Minibinder design against a Pseudomonadota acyl carrier protein

A serine in an Asp-Ser-Met motif, the usual attachment point for an acyl carrier protein's phosphopantetheine arm, marks the site studied here. The target was the acyl carrier protein of a Pseudomonadota bacterium, and the binder was a 79-residue miniprotein. All structures and binding outcomes below were computer predictions, and none was measured.

Target sequence: MIAIEQVLEVLAESLPLPETTYEMGEQAPLLGTIPELDSMAITGIIAGLEKNFGVVFDEEDLDAKAFQTVGILRDLIASKMESRP

Starting binder sequence: SELEEILRYAYEPMEEGDPFLPVIYVRAFTRLVVALGLEDKVDELVDEFVDELGTNLSPEEKEEFKDKIKKLAKKFLNQ

A model of the two together, with the target as the first chain:
């Protein structure tokens, strides 16, 4: 299981995270609640996650629902890591 | 072309200020450009396809759209 802190570290490289994000952990909301989460930040996050976790997201993986909370995003990453050959 | 179609689908969400959908379409565009061996021509391709879009964009609005697409695409190309 990937630690939430690992995901948060990658997110923080592209996005200033409010303290409430760290406090809420896996239930922390992302898309729609952080004004700095614009197209450039999302792009950097996708690239950063692929690089740091060694995964490649398919188009079907990249859904706004996957970015609703840190926990959902962590679960997507874990799923992609498990399905690698 | 399929490249032009992807960029056409990116326009409306980007104009509406959607932070997410334009990223998805530009990523798909970028991956196809790489698959075709055209990554050194991304700026030219974006310029050509945006200029050919049948929209009511002013020259200034077309340049803004091109700039946004190029910035996102280059982020994906540099990974």
């Amino acid at each position: 299981m990937i630690a939430i802190e690992q995901v948060l570290e990658v997110l923080a490289e592209s996005l200033p995270l409010p303290e409430t994000t760290y406090e809420m952990g896996e239930q922390a909301p992302l898309l729609g609640t952080i004004p700095e989460l614009d197209s450039m930040a999302i792009t950097g996050i996708i690239a950063g996650l692929e690089k740091n976790f060694g995964v490649v997201f398919d188009e079907e993986d990249l859904d706004a629902k996957a970015f609703q909370t840190v926990g959902i995003l962590r679960d997507l990453i874990a799923s992609k890591m498990e399905s690698r050959p | 072309s399929e490249l032009e179609e992807i960029l056409r689908y990116a326009y409306e969400p980007m104009e509406e200020g959607d932070p997410f959908l334009p990223v998805i379409y530009v990523r798909a565009f970028t991956r196809l450009v790489v698959a075709l061996g055209l990554e050194d021509k991304v700026d030219e391709l974006v310029d050509e396809f945006v200029d050919e879009l049948g929209t009511n964009l002013s020259p200034e609005e077309k340049e803004e759209f091109k700039d946004k697409i190029k910035k996102l695409a280059k982020k994906f190309l540099n990974q």

In the starting model, the binder's second and fourth helices lay against the target near that serine, Ser39. The site combined nonpolar residues such as Met40, Ile42, Ile46, Leu62 and Phe67 with acidic ones such as Asp38, Glu50 and Asp63. A script chose the changes, and each candidate was built from and compared with the current lead, initially the starting binder. Changed residues always belonged to the binder, and the partners they touched belonged to the target.

1. The first candidate combined Pro19→Asp and Leu72→Ile. Pro19, in the loop before helix 2, had rested on Asp38 and hydrogen-bonded to Ser39 through its backbone, while Leu72 in helix 4 had touched Ser39 and Met40. The pair was expected to hurt binding and was dropped. No reliable pose emerged. A new carboxylate beside the target's Asp38 may have been repelled, though neither change was tested alone.

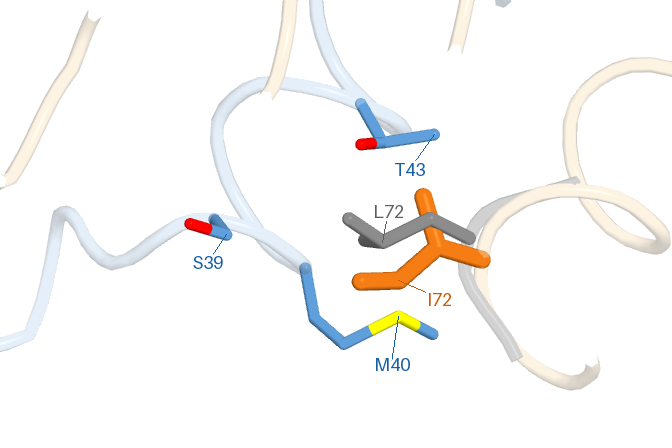
Leu72→Ile overlaid on the earlier pose near target Ser39, Met40 and Thr43, with the old side chain gray, the new one orange and target residues blue. The close-ups each come from a single predicted structure, whose polar contacts are dashed; the description keeps to bonds found in a majority of the models.

2. Phe20→His came with Lys71→Arg. Phe20 in helix 2 had sat against Ile42, Leu62, Asp63, Ala64 and Phe67, whereas Lys71 had only grazed Met40. Predicted binding diminished sharply, and the starting binder remained the current lead. The model could not place this candidate with confidence. A polar imidazole was probably a poor match for the largely nonpolar pocket.

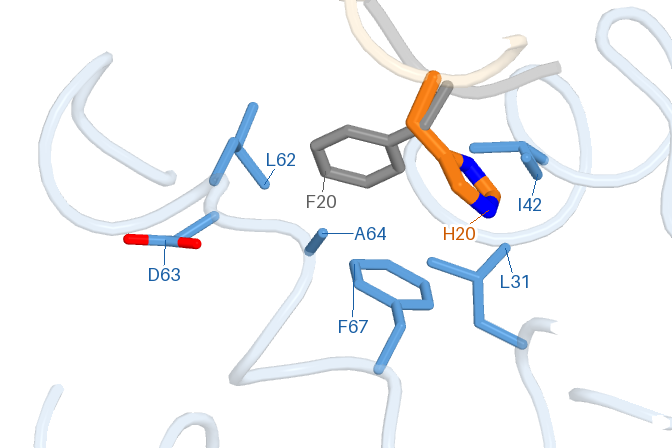
Phe20→His overlaid on the earlier pose among target Ile42, Leu62, Ala64 and Phe67.

3. This candidate carried Ile6→Tyr, Phe20→Leu, Val34→Arg and Lys71→Gln. Ile6 and Val34 had made no lasting contact, Phe20 had occupied the pocket by Ile42 and Phe67, and Lys71 had brushed Met40. The set was predicted to boost binding and became the current lead. Leu20 kept the pocket contacts except Leu62, Gln71 settled on Met40, and the binder's Pro19 reached Ile42. Tyr6 and Arg34 had no steady partners. A smaller hydrophobe may have seated the helix better, but the gain belonged to the whole set.

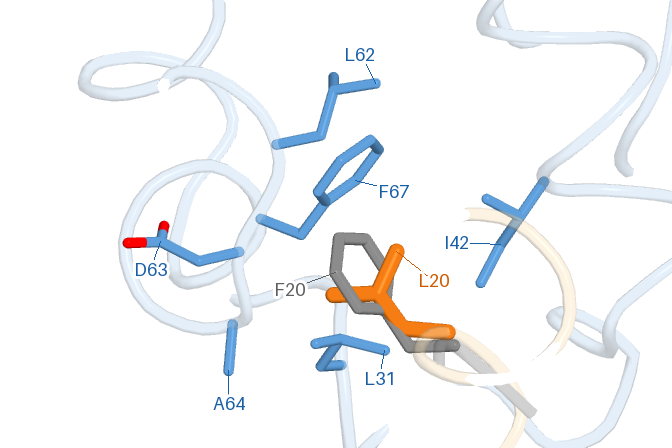
Phe20→Leu beside target Ile42, Leu62, Asp63, Ala64 and Phe67.

4. Arg27→Glu was paired with Leu72→Phe. Arg27 in helix 2 had formed a salt bridge with Glu50, hydrogen-bonded to the Phe57 backbone and leaned on Leu62. Leu72 had lain on Ser39 and Met40. These changes were expected to hurt badly and were not kept. The binding mode was unresolved. Reversing the charge opposite the target's Glu50 was a likely cause, and the bulky ring at 72 may have added crowding.

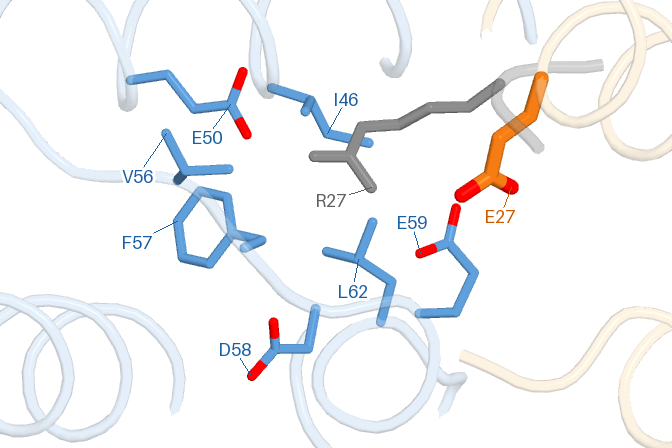
Arg27→Glu overlaid on the earlier pose near target Glu50, Phe57 and Leu62.

5. Arg31→Gly and Leu72→Gln replaced a salt-bridge partner of Glu59 and a side chain resting on Ser39 and Met40. Predicted binding was about the same, so the current lead stood. Gly31 had no steady contact, while Gln72 touched Met40 and hydrogen-bonded to Thr43. Several other binder contacts loosened, including the backbone bond from Pro19 to Ser39. Either the Glu59 salt bridge was worth little or the new hydrogen bond offset the losses.

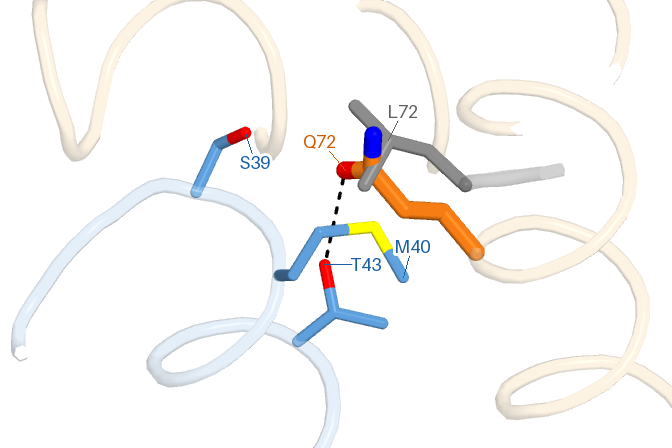
Leu72→Gln beside target Ser39, Met40 and Thr43.

6. Next came Arg27→Thr and Gln79→His. Arg27 had engaged Glu50, Phe57 and Leu62, and the C-terminal Gln79 had touched Ala47 and hydrogen-bonded to Glu50. The candidate was expected neither to help nor to hurt, and was set aside. Thr27 lost hold of the target and His79 kept only Ala47, but the binder's Arg31 picked up a salt bridge with Glu50. That substitute charge, one helical turn away, may have covered the loss.

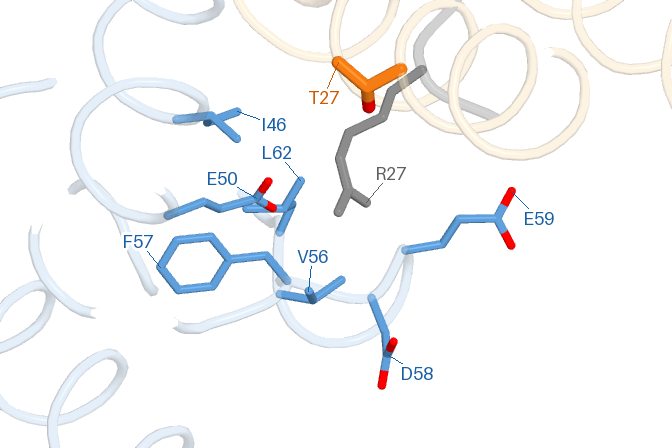
Arg27→Thr with target Ile46, Glu50, Phe57 and Leu62.

7. Asp18→Gly, Pro22→Arg, Val23→Pro and Ile24→Leu clustered around the start of helix 2. Asp18 and Pro22 had skimmed Ser39, Val23 had pressed on Ser39, Ile42 and Thr43, and Ile24 had met Leu62. Together they were predicted to diminish binding greatly and were discarded. No trustworthy complex was obtained. Proline lacks a backbone NH and could have distorted the helix at 23, although the other changes might have contributed.

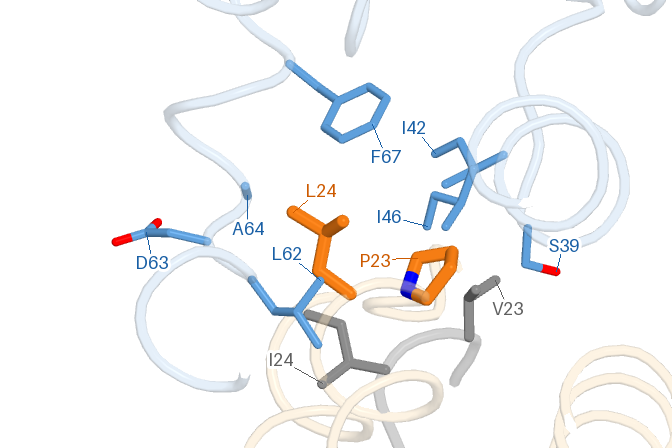
Ile24→Leu and Val23→Pro near target Ser39, Ile42, Ile46 and Leu62.

8. Arg27→Lys was made alone, at the residue linking Glu50, the Phe57 backbone and Leu62. It was expected to help, and the candidate became the current lead. Lys27 preserved all those interactions and also lay against Ile46. Elsewhere on the binder, Ile24 gained Glu59 and Leu20 lost Ala64. The slimmer lysine probably fitted better between the target's Ile46 and Leu62 while still delivering a positive charge to Glu50.

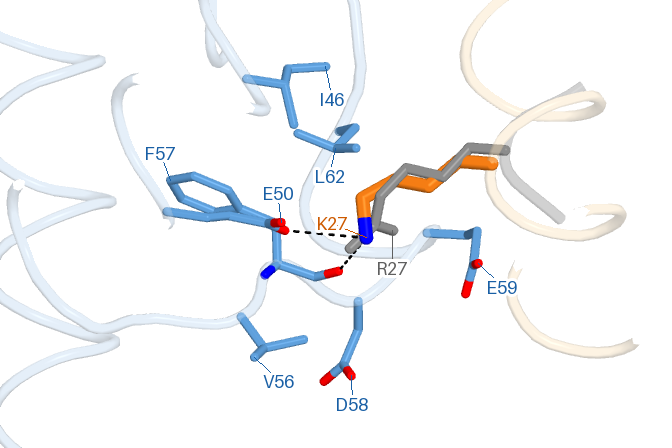
Arg27→Lys among target Ile46, Glu50, Phe57 and Leu62.

9. Met14→Trp accompanied Leu72→Ile. Met14 in helix 1 had no steady partner, and Leu72 had contacted Ser39 and Met40. A boost in binding was predicted, and both changes were carried forward. Trp14 stayed clear of the target, Ile72 shifted to Thr43, and the binder's Lys75 traded Met40 for Ala47. Helix 4 may have settled differently, but the contacts did not clearly explain the gain. The result suggested that Asp19 had been the greater liability in candidate 1.

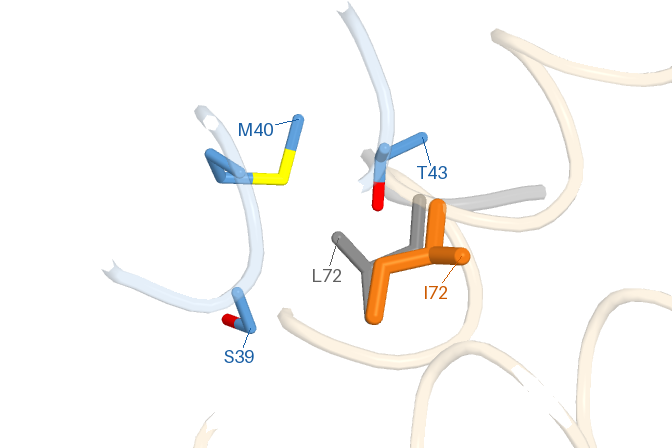
Leu72→Ile beside target Ser39, Met40 and Thr43.

10. Phe76→Leu and Gln79→Asn shortened side chains at the binder's C-terminal end. Phe76 had covered Thr43, Ile46 and Ala47, and Gln79 had touched Ala47 and hydrogen-bonded to Glu50. Expected binding was essentially unchanged, and neither was adopted. Leu76 reached only Thr43, Asn79 retained both of its partners, and the binder's Lys27 added packing against Phe57. A smaller nonpolar residue seemed tolerable at 76 in this setting.

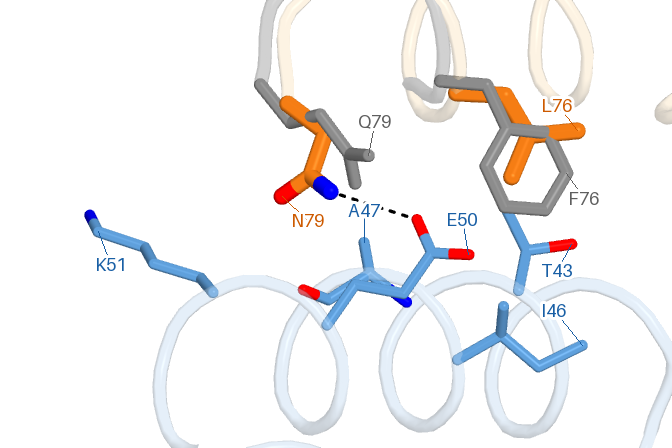
Gln79→Asn and Phe76→Leu facing target Thr43, Ile46, Ala47 and Glu50.

11. The changes here were Tyr6→His, Lys27→Leu, Arg31→Lys and Phe76→Gln. Tyr6 had just reached Glu59, Lys27 had engaged Ile46, Glu50, Phe57 and Leu62, Arg31 had paired with Asp58 and Glu59, and Phe76 had covered Thr43, Ile46 and Ala47. The combination was expected to hurt severely and was rejected. Its placement was uncertain. It removed a charge facing Glu50 and put a polar amide on a nonpolar patch, and either could have been costly.

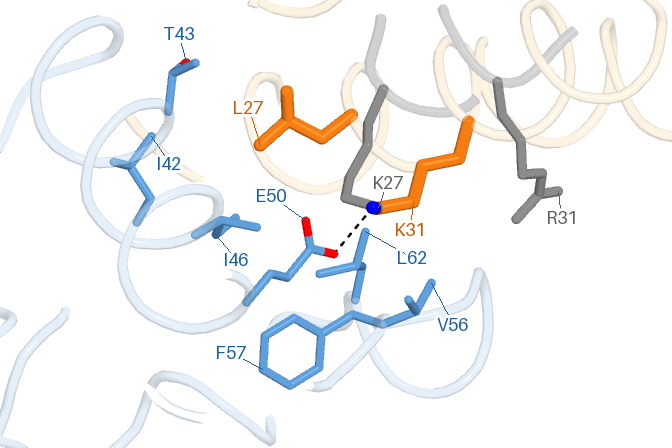
Lys27→Leu and Arg31→Lys near target Ile46, Glu50, Phe57 and Leu62.

12. Ala28→Lys, Arg31→Gln, Lys75→Met and Phe76→Leu spanned both contact helices. Ala28 had touched Glu59, Arg31 had bridged to Asp58 and Glu59, Lys75 had lain on Thr43 and Ala47, and Phe76 had covered those and Ile46. Binding was predicted to diminish steeply, leaving the current lead in place. Lys28 formed a salt bridge with Glu59, but Gln31 merely grazed Val56 and Phe57, and Met75 and Leu76 held only Thr43. Losses at 31 and 76 had been tolerated in separate candidates, so their accumulation, or the change at 75, may have been responsible.

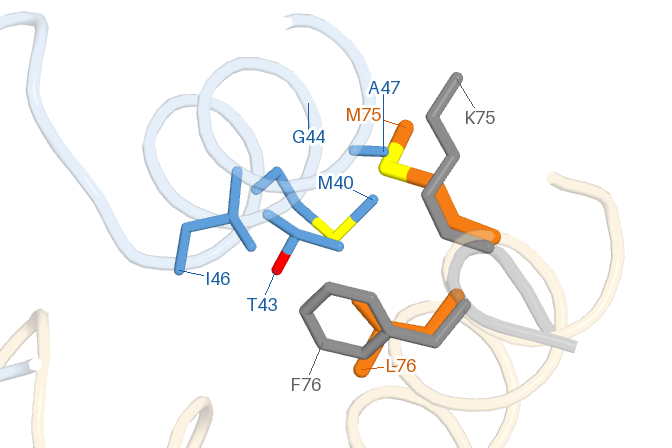
Lys75→Met and Phe76→Leu opposite target Thr43, Ile46 and Ala47.

13. Leu20→Phe restored the starting residue where leucine had been touching Ile42, Asp63 and Phe67. This single change was expected to hurt and was not retained. Phe20 nevertheless reached further, adding Leu31, Leu62 and Ala64. More contact therefore did not mean better predicted binding, perhaps because the rigid ring fitted the pocket less comfortably than leucine.

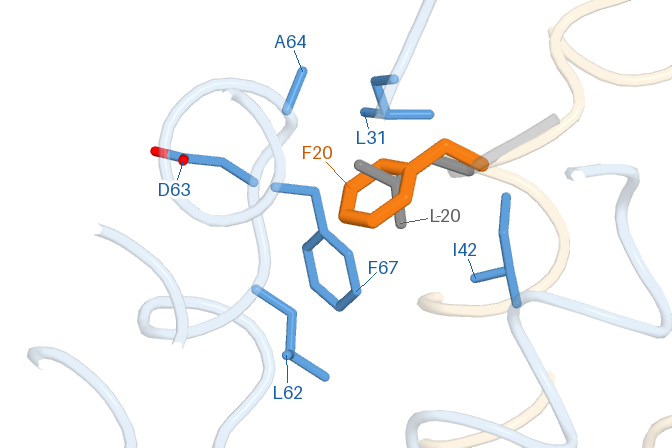
Leu20→Phe among target Leu31, Ile42, Leu62, Ala64 and Phe67.

14. This candidate combined Val23→Thr, Ile24→Leu, Ala28→Val and Ile72→Leu. Val23 had sat on Ser39, Ile42 and Thr43, Ile24 on Glu59 and Leu62, Ala28 on Glu59, and Ile72 on Thr43. Modest as the swaps looked, they were predicted to diminish binding heavily and were dropped. The model found no dependable arrangement. A hydroxyl against the target's Ile42 may have been unfavorable, and Leu24 was also suspect, having appeared in candidate 7.

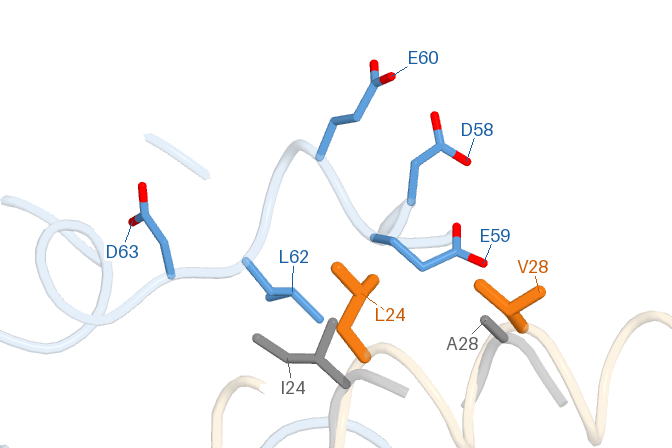
Ile24→Leu and Ala28→Val overlaid on the earlier pose near target Asp58, Glu59 and Leu62.

15. Leu20→Phe returned, now with Pro22→Gly. Leu20 had contacted Ile42, Asp63 and Phe67, while Pro22 had no steady partner. The pair was expected to hurt a great deal, and the current lead was kept. Phe20 added Leu62 and Ala64, and Gly22 skimmed Ser39 and Thr43. The binder's Val23 gained Ile46, but Pro19 lost Asp38, Lys27 lost Ile46 and Ala28 lost Glu59. The drop exceeded that for Phe20 alone, suggesting that flexible glycine unsettled the start of helix 2.

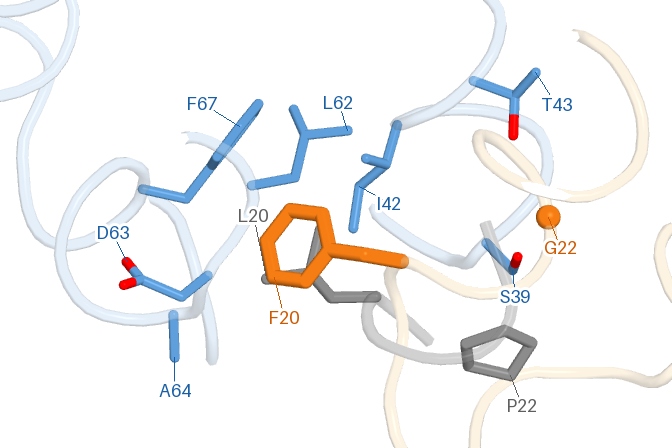
Leu20→Phe and Pro22→Gly near target Ser39, Ile42, Thr43 and Phe67.

16. Tyr6→Ser and Leu20→Asn altered a faint contact with Glu59 and the pocket residue facing Ile42, Asp63 and Phe67. The prediction was for greatly diminished binding, and both were discarded. No convincing pose was found. Asparagine is close to leucine in size, so its polarity was the likelier problem, in line with histidine in candidate 2.

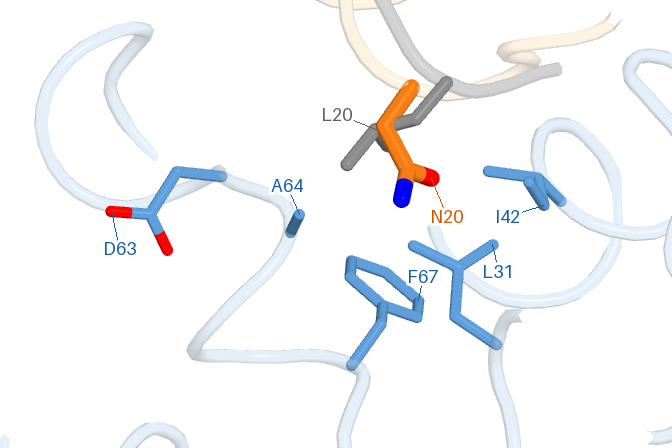
Leu20→Asn overlaid on the earlier pose beside target Ile42, Asp63 and Phe67.

17. Phe76→Arg alone replaced the ring lying over Thr43, Ile46 and Ala47. It was expected to hurt substantially and was not kept. The complex could not be modelled with confidence. Although the target was acidic overall, this patch was uncharged, and covering it with a guanidinium group probably cost hydration without supplying a good partner.

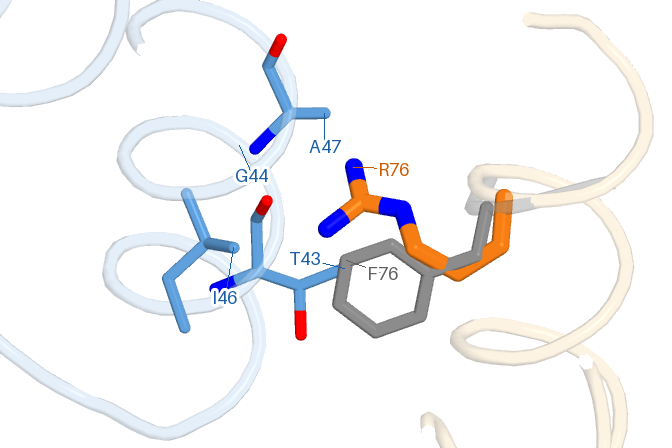
Phe76→Arg overlaid on the earlier pose facing target Thr43, Gly44, Ile46 and Ala47.

18. Pro19→Ile was combined with Gln71→Lys. Pro19 had rested on Asp38 and Ile42, and Gln71 on Met40. Predicted binding diminished, so the current lead held. Ile19 kept proline's partners and added Leu31 and Leu37, while Lys71 still touched Met40. The contacts did not account for the decline. Losing proline's backbone rigidity, as also happened in candidate 1, was one possibility.

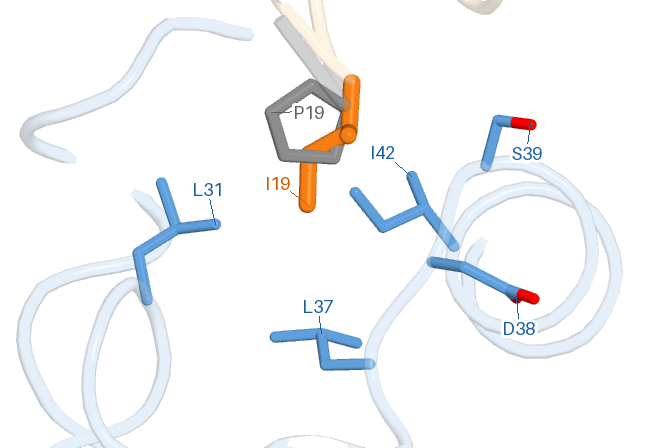
Pro19→Ile beside target Leu31, Leu37, Asp38 and Ile42.

19. Glu4→Arg was joined by Ala28→Phe. Glu4 in helix 1 had made no lasting contact, and Ala28 had touched Glu59. The pair was predicted to boost binding and became the current lead. Phe28 lay across Asp58 and Glu59, and the binder's Tyr6 hydrogen-bonded to Glu59, which Ile24 and Arg31 released. Arg4 stayed off the interface. The ring may have covered more of this loop edge, and the added positive charge may have suited the acidic target, but the two effects were not separated.

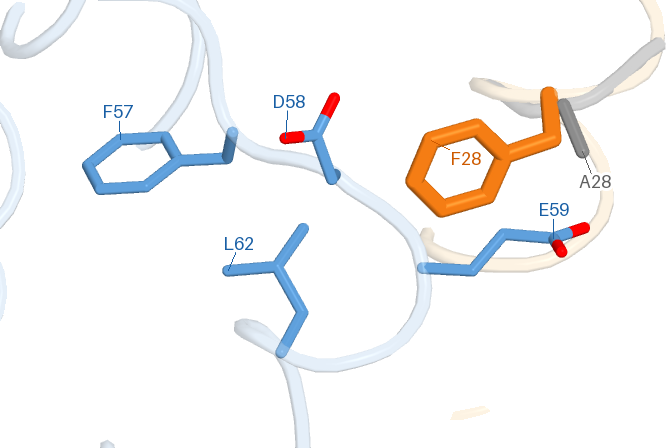
Ala28→Phe beside target Phe57, Asp58, Glu59 and Leu62.

Candidate 19 was the best overall, with a confidently modelled interface and far better predicted binding than the start. It carried Glu4→Arg, Ile6→Tyr, Met14→Trp, Phe20→Leu, Arg27→Lys, Ala28→Phe, Val34→Arg, Lys71→Gln and Leu72→Ile.

Final binder sequence: SELREYLRYAYEPWEEGDPLLPVIYVKFFTRLVRALGLEDKVDELVDEFVDELGTNLSPEEKEEFKDKIKQIAKKFLNQ

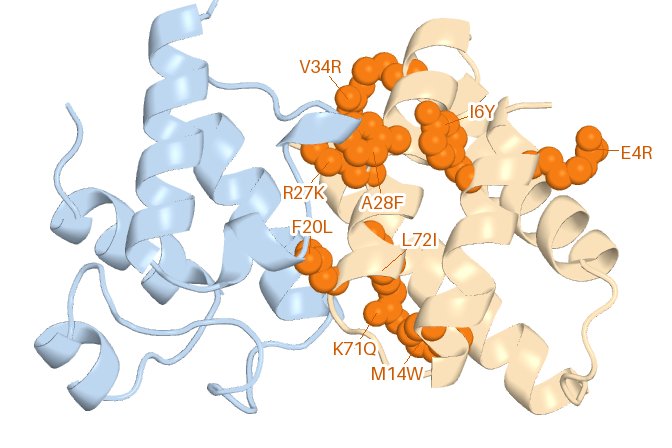
The whole final complex, with the target pale blue, the binder pale orange and side chains that differ from the start shown as orange spheres.

The predictions favored a nonpolar core on the binder. Position 20 did best as leucine in the pocket by the target's Ile42 and Phe67, ahead of the larger phenylalanine. Position 76 needed a hydrophobe, phenylalanine or possibly leucine, over the target's Thr43. Val23 and Ile24 covered the target's Ile42 and Leu62, and Pro19 and Pro22 appeared worth keeping at the start of helix 2.

Around that core, the models favored a positive charge facing the target's Glu50, best supplied by the binder's Lys27, although Arg31 could apparently stand in. Binder Tyr6, Phe28 and Arg31 met the acidic Asp58 and Glu59, while Gln71, Ile72, Lys75 and Gln79 lined the target helix from Met40 to Glu50. Positions 72 and 79 accepted some variety.

The clearest things to avoid, by these predictions, were arginine at 76 and extra bulk at 20. Evidence from combined changes also argued against polar residues at 20 or 76, acids at 19 or 27, glycine at 22, and proline or threonine at 23.